The target is an ABATE domain-containing protein from Actinomycetes.

Target sequence: MDDGAAMPAAARLIRDFVNTVEPQIDHETLTSADHLRDWFVERQLMPAGTQLGPADLDLAVTVREGLRAVLLGHAG

Starting nanobody, numbered sequentially along its chain: QVQLQESGGGLVQPGGSLRLSCAASGDISSIFLLGWYRQSPGKQRELVATILAFLSAGHVYSVKGRFTISRENAKNAWYLQMNSLKPEDTGVYYCHALLLSGSESWGQGTQVTVSS

Structure prediction before any mutation:
């Protein structure tokens, strides 16, 4: 692995978003729309008090799994 | 490479409303987050609203309850609806995109002035 090329902050963010679930131990971090909101608020990417609903959570999880598939397929 | 262009700013009296538009072009499918920031003179730029770019049917209310971010389903445009405007809302409003590639893009800014 080339450690001389530091991962951009946004790329680390994408990796961290994908890793909000750990399927091997049946662990899901994004268990509610409020937890999704808080995940982004903690990273200063979403204002506190933002109101997300169940549809936002469902779509975010769908996007996360799509990103996981792309990242796992990116084998060099 | 995504280019952002804001529009809709202007002068408005307290209590008024404005709708800002952010038109995006280029590699739109690479946008992960779309946000609006504002900067008042002498202050730091602050985040006003964020939407996951893929949430085409939904919208996210701002912290202040007076601002709503939304996306037009058929177009590469996002809106910030600002209601019940106050003088402290005065500032330059910037559209911002965070891309899946790790890049980010900023618009040029649009001035909003709330004054009687």
């Amino acid at each position: 692995m080339d450690d001389g090329a530091a991962m951009p902050a946004a790329a680390r963010l994408i990796r961290d978003f994908v890793n909000t679930v750990e399927p091997q131990i049946d662990h899901e971090t994004l268990t509610s729309a409020d937890h999704l909101r808080d995940w982004f608020v903690e990273r200063q990417l979403m204002p506190a008090g933002t109101q997300l609903g169940p549809a936002d959570l469902d779509l975010a999880v769908t996007v996360r799994e799509g990103l996981r598939a792309v990242l796992l397929g990116h084998a060099g | 490479q995504v280019q952002l262009q804001e529009s809709g700013g202007g002068l408005v009296q307290p209590g008024g409303s404005l709708r800002l538009s952010c038109a995006a072009s280029g590699d739109i499918s690479s946008i992960f987050l779309l946000g609006w920031y504002r900067q008042s003179p002498g202050k730091q730029r602050e985040l006003v609203a964020t939407i996951l770019a893929f949430l085409s049917a939904g919208h996210v209310y701002s912290v202040k309850g007076r601002f709503t971010i939304s996306r037009e389903n058929a177009k590469n445009a996002w809106y910030l609806q600002m209601n019940s405007l106050k003088p402290e809302d005065t500032g330059v409003y910037y559209c911002h995109a965070l891309l899946l590639s790790g890049s980010e893009s900023w618009g040029q800014g649009t001035q909003v002035t709330v004054s009687s």

Every structure here is a prediction, and each ranking is computed from the modelled interface rather than measured.

How does the starting binder fare with F32Y/S56F/G102D, a mutation in each CDR?

Result: The variant ranks far lower, with no reliable pose. Binder F32 had rested against target I14, F17 and F40, while S56 and G102 only grazed the target. A hydroxyl may be unwelcome in that hydrophobic patch, but the mutations cannot be judged separately.

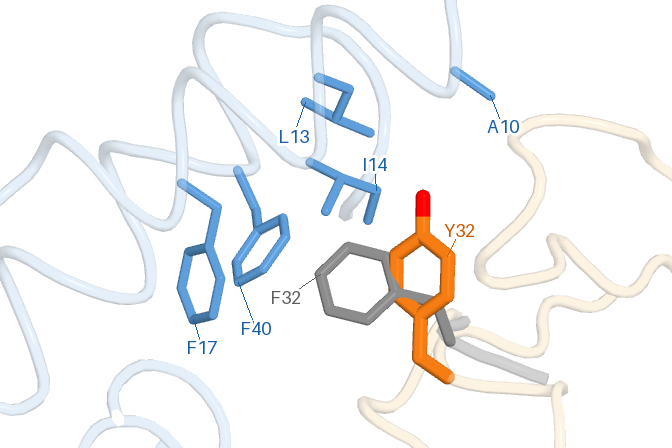
F32Y near target I14, F17 and F40, with the old side chain gray, the new one orange and target residues blue. These views use one predicted model apiece and draw its polar contacts as dashes; the text follows the consensus of the predictions, so the two can differ.

What about F32Q/F54Y/L100K, also spread across the CDRs?

Result: It ranks far below the start and cannot be placed confidently. Binder F54 had touched target V63, and L100 had touched target L67. Each mutation adds polarity to a hydrophobic contact, which plausibly explains their combined cost.

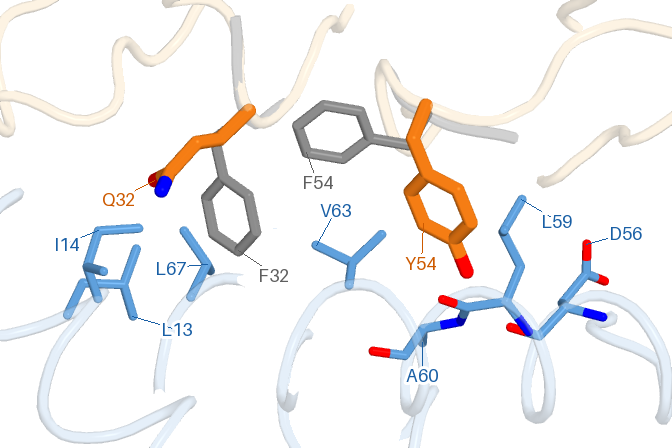
F54Y and F32Q with target I14, V63 and L67.

What does T50Y do in the binder's CDR2?

Result: The rank is lower, and the pose becomes uncertain. The threonine had hydrogen-bonded to the backbone of target L45 and packed against L45 and M46. In this arrangement, a large ring may be unable to take its place.

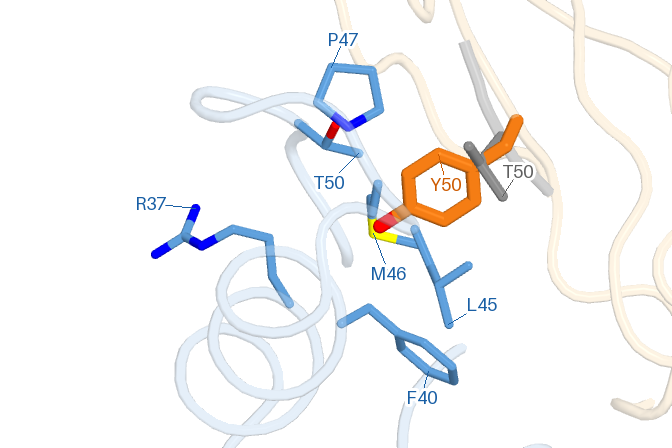
T50Y beside target L45, M46 and P47.

And L98V, in CDR3?

Result: This variant ranks higher and becomes the running best. Leucine only brushed target A10, L13 and L45, whereas valine packs against A10 and L13. Binder G102 also gains a backbone-to-backbone hydrogen bond with target A11. The shorter, beta-branched side chain may let CDR3 settle closer.

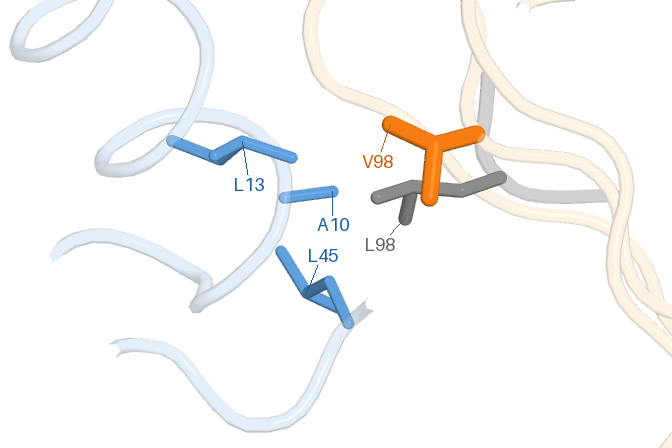
L98V with target A10, L13 and L45.

How does the running best respond to L33A/A57G/V98L?

Result: It ranks far lower. Binder position 33 gives up target F40 and L45, the restored leucine meets A10 and I14, and position 57 has no steady contact either way. The pose shifts, taking framework L47 off target L45, M46 and P47. No single mutation can be blamed.

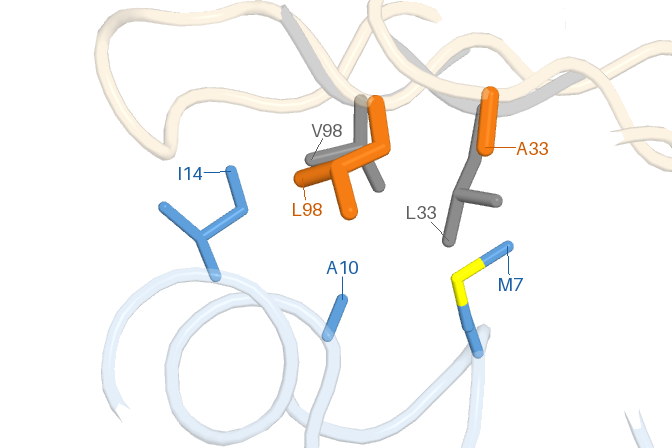
V98L and L33A with target M7, A10 and I14.

What happens with F32Q alone?

Result: The variant ranks far lower and has no dependable pose. In the running best, binder F32 nestles among target L13, I14, F17 and F40. Flexible, polar glutamine probably cannot stand in for an aromatic ring there, and this mutation is enough to unsettle the predicted complex.

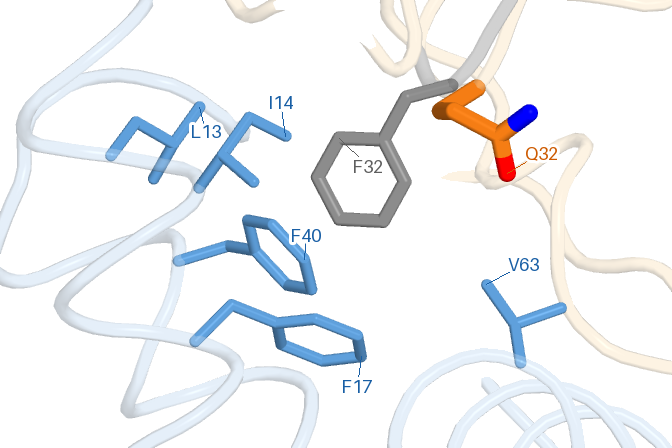
F32Q among target L13, I14, F17 and F40.

And L33A alone, in CDR1?

Result: The rank is about level, so the running best stays. Alanine loses leucine's contacts with target F40 and L45, and binder L47 leaves the target as the pose shifts. Binder F54 now reaches F40, however, which may compensate.

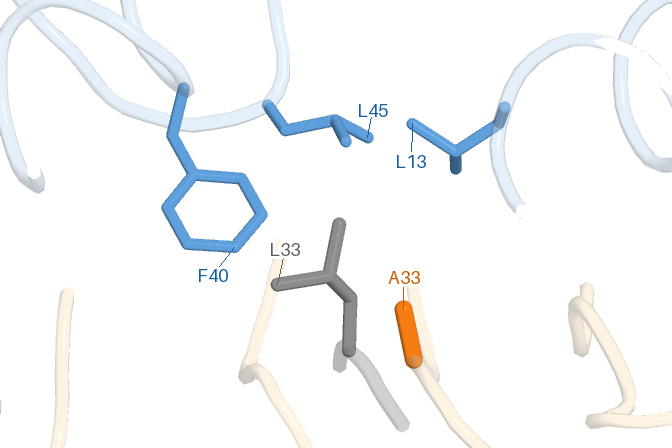
L33A near target L13, F40 and L45.

What comes of L100Y/G102W in CDR3?

Result: The pair ranks lower. Binder position 100 moves from target L67 to V63. Tryptophan lies against target L13, I14, F17, W39 and L45, but glycine's backbone bond to A11 disappears, as do some CDR2 and framework contacts. The added hydrophobic packing seems not to repay these losses.

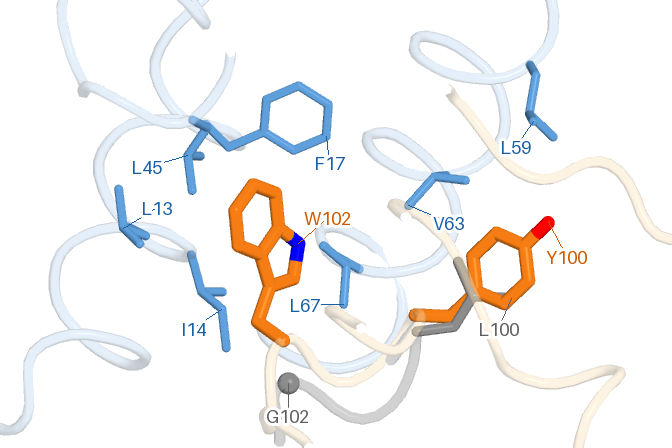
G102W and L100Y with target L13, I14, F17 and V63.

How does A57G/V98L compare with the running best?

Result: It ranks far lower. Binder position 98 still touches target A10 and L13, and position 57 still has no steady partner, so the local contacts explain little. The pose shifts, separating binder L33 from target F40 and binder L47 from target L45 and M46. Leucine's shape, glycine's flexibility or both could be responsible.

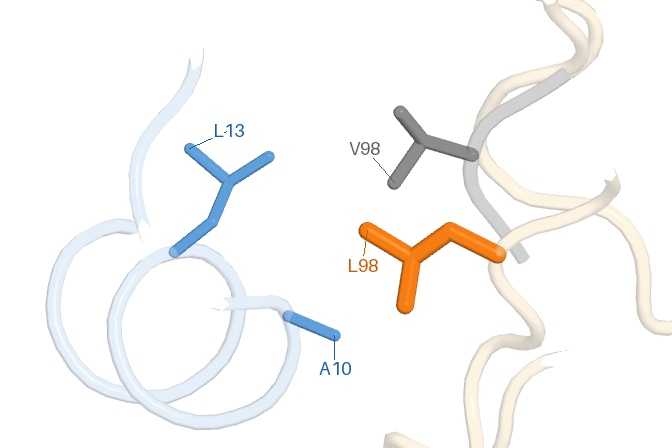
V98L beside target A10 and L13.

What if the mutations are L33A/S56K/A57T?

Result: The variant ranks higher, and all three are carried forward. Binder A33 and K56 make no steady contact, and T57 just grazes target D56. In the shifted pose, binder L52 gains target L45 and binder F54 gains F40, while framework L47 lets go. Since L33A alone changed the rank little, the CDR2 mutations probably contribute. Lysine could favor the nearby acidic D56, though no salt bridge appears.

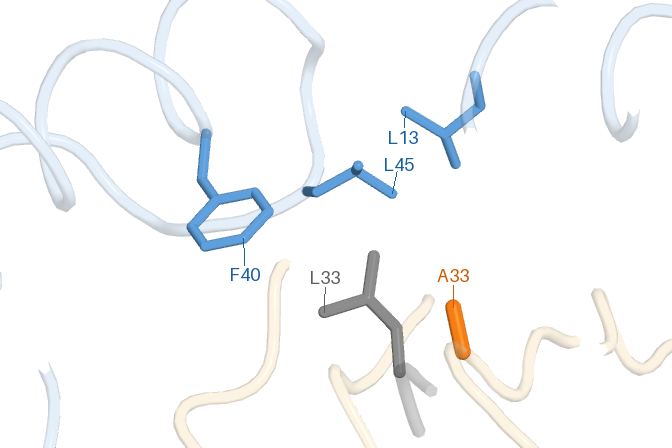
L33A with target L13, F40 and L45.

Where does F32L/L52W, in CDR1 and CDR2, place?

Result: It ranks far below the running best, without a trustworthy pose. Binder L52 had packed against target F40 and L45, where tryptophan may be too bulky. Leucine at 32 may also underfill the patch that phenylalanine covered.

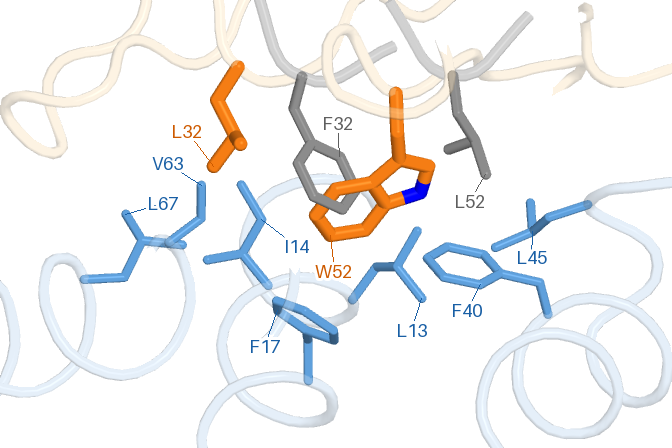
L52W and F32L with target I14, F17, F40 and L45.

What about F32L/S103A, in CDR1 and CDR3?

Result: Again the rank is far lower and the pose unresolved. Binder S103 had only skimmed target A10, making F32L the likelier cause, though it is not tested alone. Hydrophobicity without the broad, flat ring may be insufficient at 32.

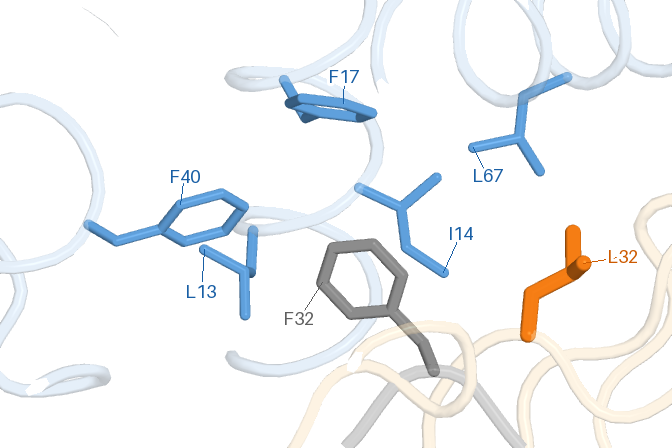
F32L among target L13, I14, F17 and F40.

How does T50Y/V98I fare, in CDR2 and CDR3?

Result: It ranks higher and takes over as the running best. Binder Y50 keeps the contact with target L45, and I98 packs on A10 and L13 where valine had met A10 and I14. Binder L47 gains target Q44, L55 gains target L52 and K56 gains target A55, although F54 leaves F40.

Neither mutation can take sole credit. Isoleucine keeps valine's beta branch while adding a carbon. T50Y ranked lower in the starting binder, but here the threonine had already lost its hydrogen bond, so replacing it may cost less.

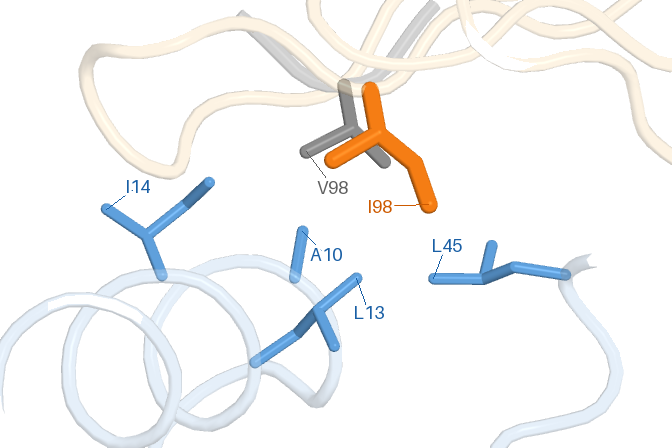
V98I with target A10, L13, I14 and L45.

What follows from L55Y/K56N/G102Y?

Result: The variant ranks far lower. Binder Y55 touches target M46, D56 and L59 and hydrogen-bonds to the D56 backbone. As the pose shifts, however, N56 loses lysine's contacts and T57 loses its hydrogen bonds to target D56. Y102 packs on target A11 and I14 but lacks glycine's backbone bond. The lost hydrogen bonds may outweigh the new contacts.

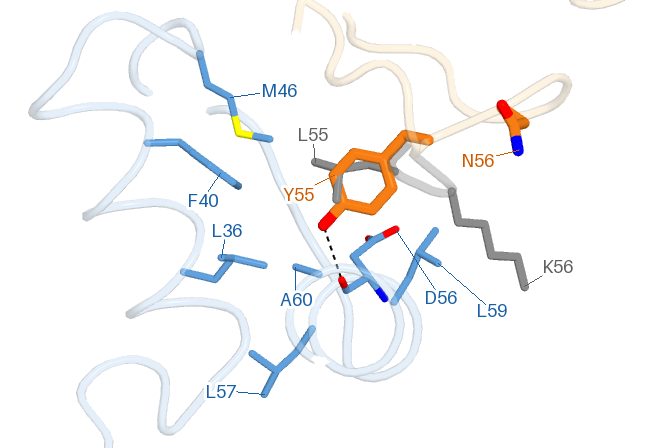
L55Y and K56N with target M46, D56 and L59.

And Y50T/A53P/K56P, all in CDR2?

Result: The rank falls far lower. Binder T50 still meets target L45, and position 53 has no steady contact before or after. P56 packs on target A55, D56 and L59, but the backbone hydrogen bond to D56 is gone. Proline has no amide hydrogen to donate and restricts the loop, either of which might matter alongside the loss of tyrosine.

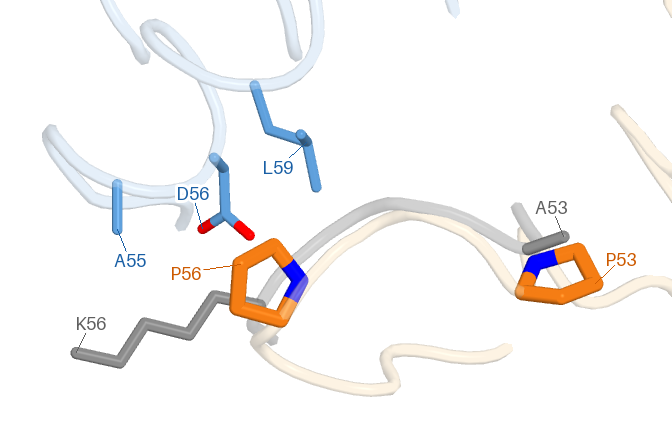
K56P and A53P with target A55, D56 and L59.

What does L52Y do by itself in the binder's CDR2?

Result: It ranks far lower. Tyrosine keeps target F40, adds M46 and trades packing on L45 for a hydrogen bond to its backbone. The pose shifts, pulling binder F54 off target V63 and binder L47 off Q44. The ring appears to fit only by displacing its neighbors.

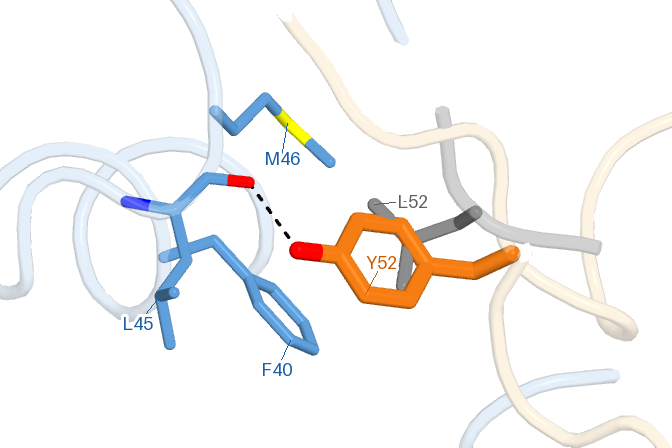
L52Y beside target F40, L45 and M46.

How does A33I/L52V/F54V compare, in CDR1 and CDR2?

Result: This variant ranks far below the running best. Binder I33 reaches target M7, V52 keeps F40 but swaps L45 for M46, and V54 keeps V63 but loses A60. The smaller CDR2 side chains may fill the surface less well, though their effects are not separated from A33I.

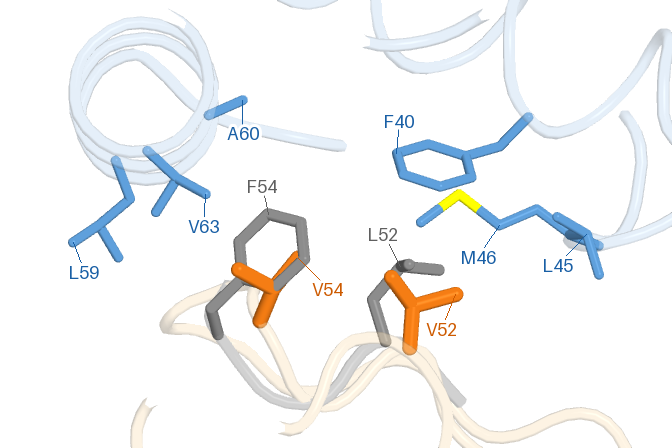
L52V and F54V with target F40, M46, A60 and V63.

The best design overall carries L33A/T50Y/S56K/A57T/L98I. It ranks far higher than the start, and its predicted interface is confident.

Final sequence: QVQLQESGGGLVQPGGSLRLSCAASGDISSIFALGWYRQSPGKQRELVAYILAFLKTGHVYSVKGRFTISRENAKNAWYLQMNSLKPEDTGVYYCHAILLSGSESWGQGTQVTVSS

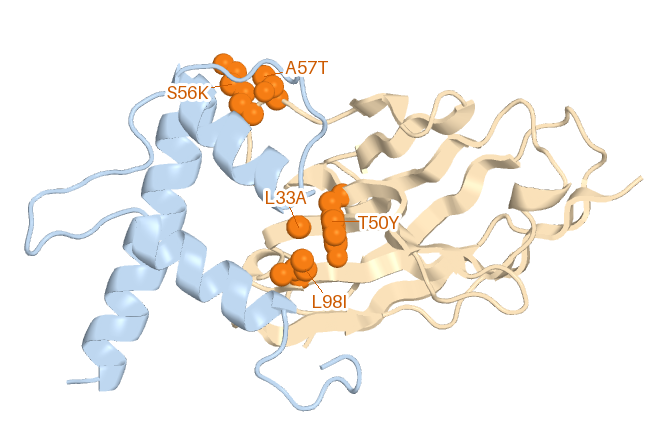
The final complex, with the target pale blue, the binder pale orange and side chains that differ from the start as orange spheres.

For this target, the predictions favor closely fitted hydrophobic side chains. The clearest case is phenylalanine at binder position 32, against target L13, I14 and F17. They also favor leucine at 52 against target F40 and L45, and beta-branched valine or isoleucine at 98 against target A10 and L13. Binder F54 on target A60 and V63, and L100 on target L67, extend this surface, although neither is tested alone.

Around that core, the favored design uses binder K56 and T57 to hydrogen-bond with target D56, and G102 to bond with the backbone of target A11. Position 33 can be small, and whether tyrosine suits position 50 seems to depend on its surroundings.

The predictions argue against making position 32 polar or putting a large ring at 52. More tentatively, since these mutations come only in combination, they disfavor leucine at 32, glycine at 57, proline in CDR2 and bulky or charged residues at 102. Across these variants, a new contact tends not to pay when it displaces the packing and hydrogen bonds already in place.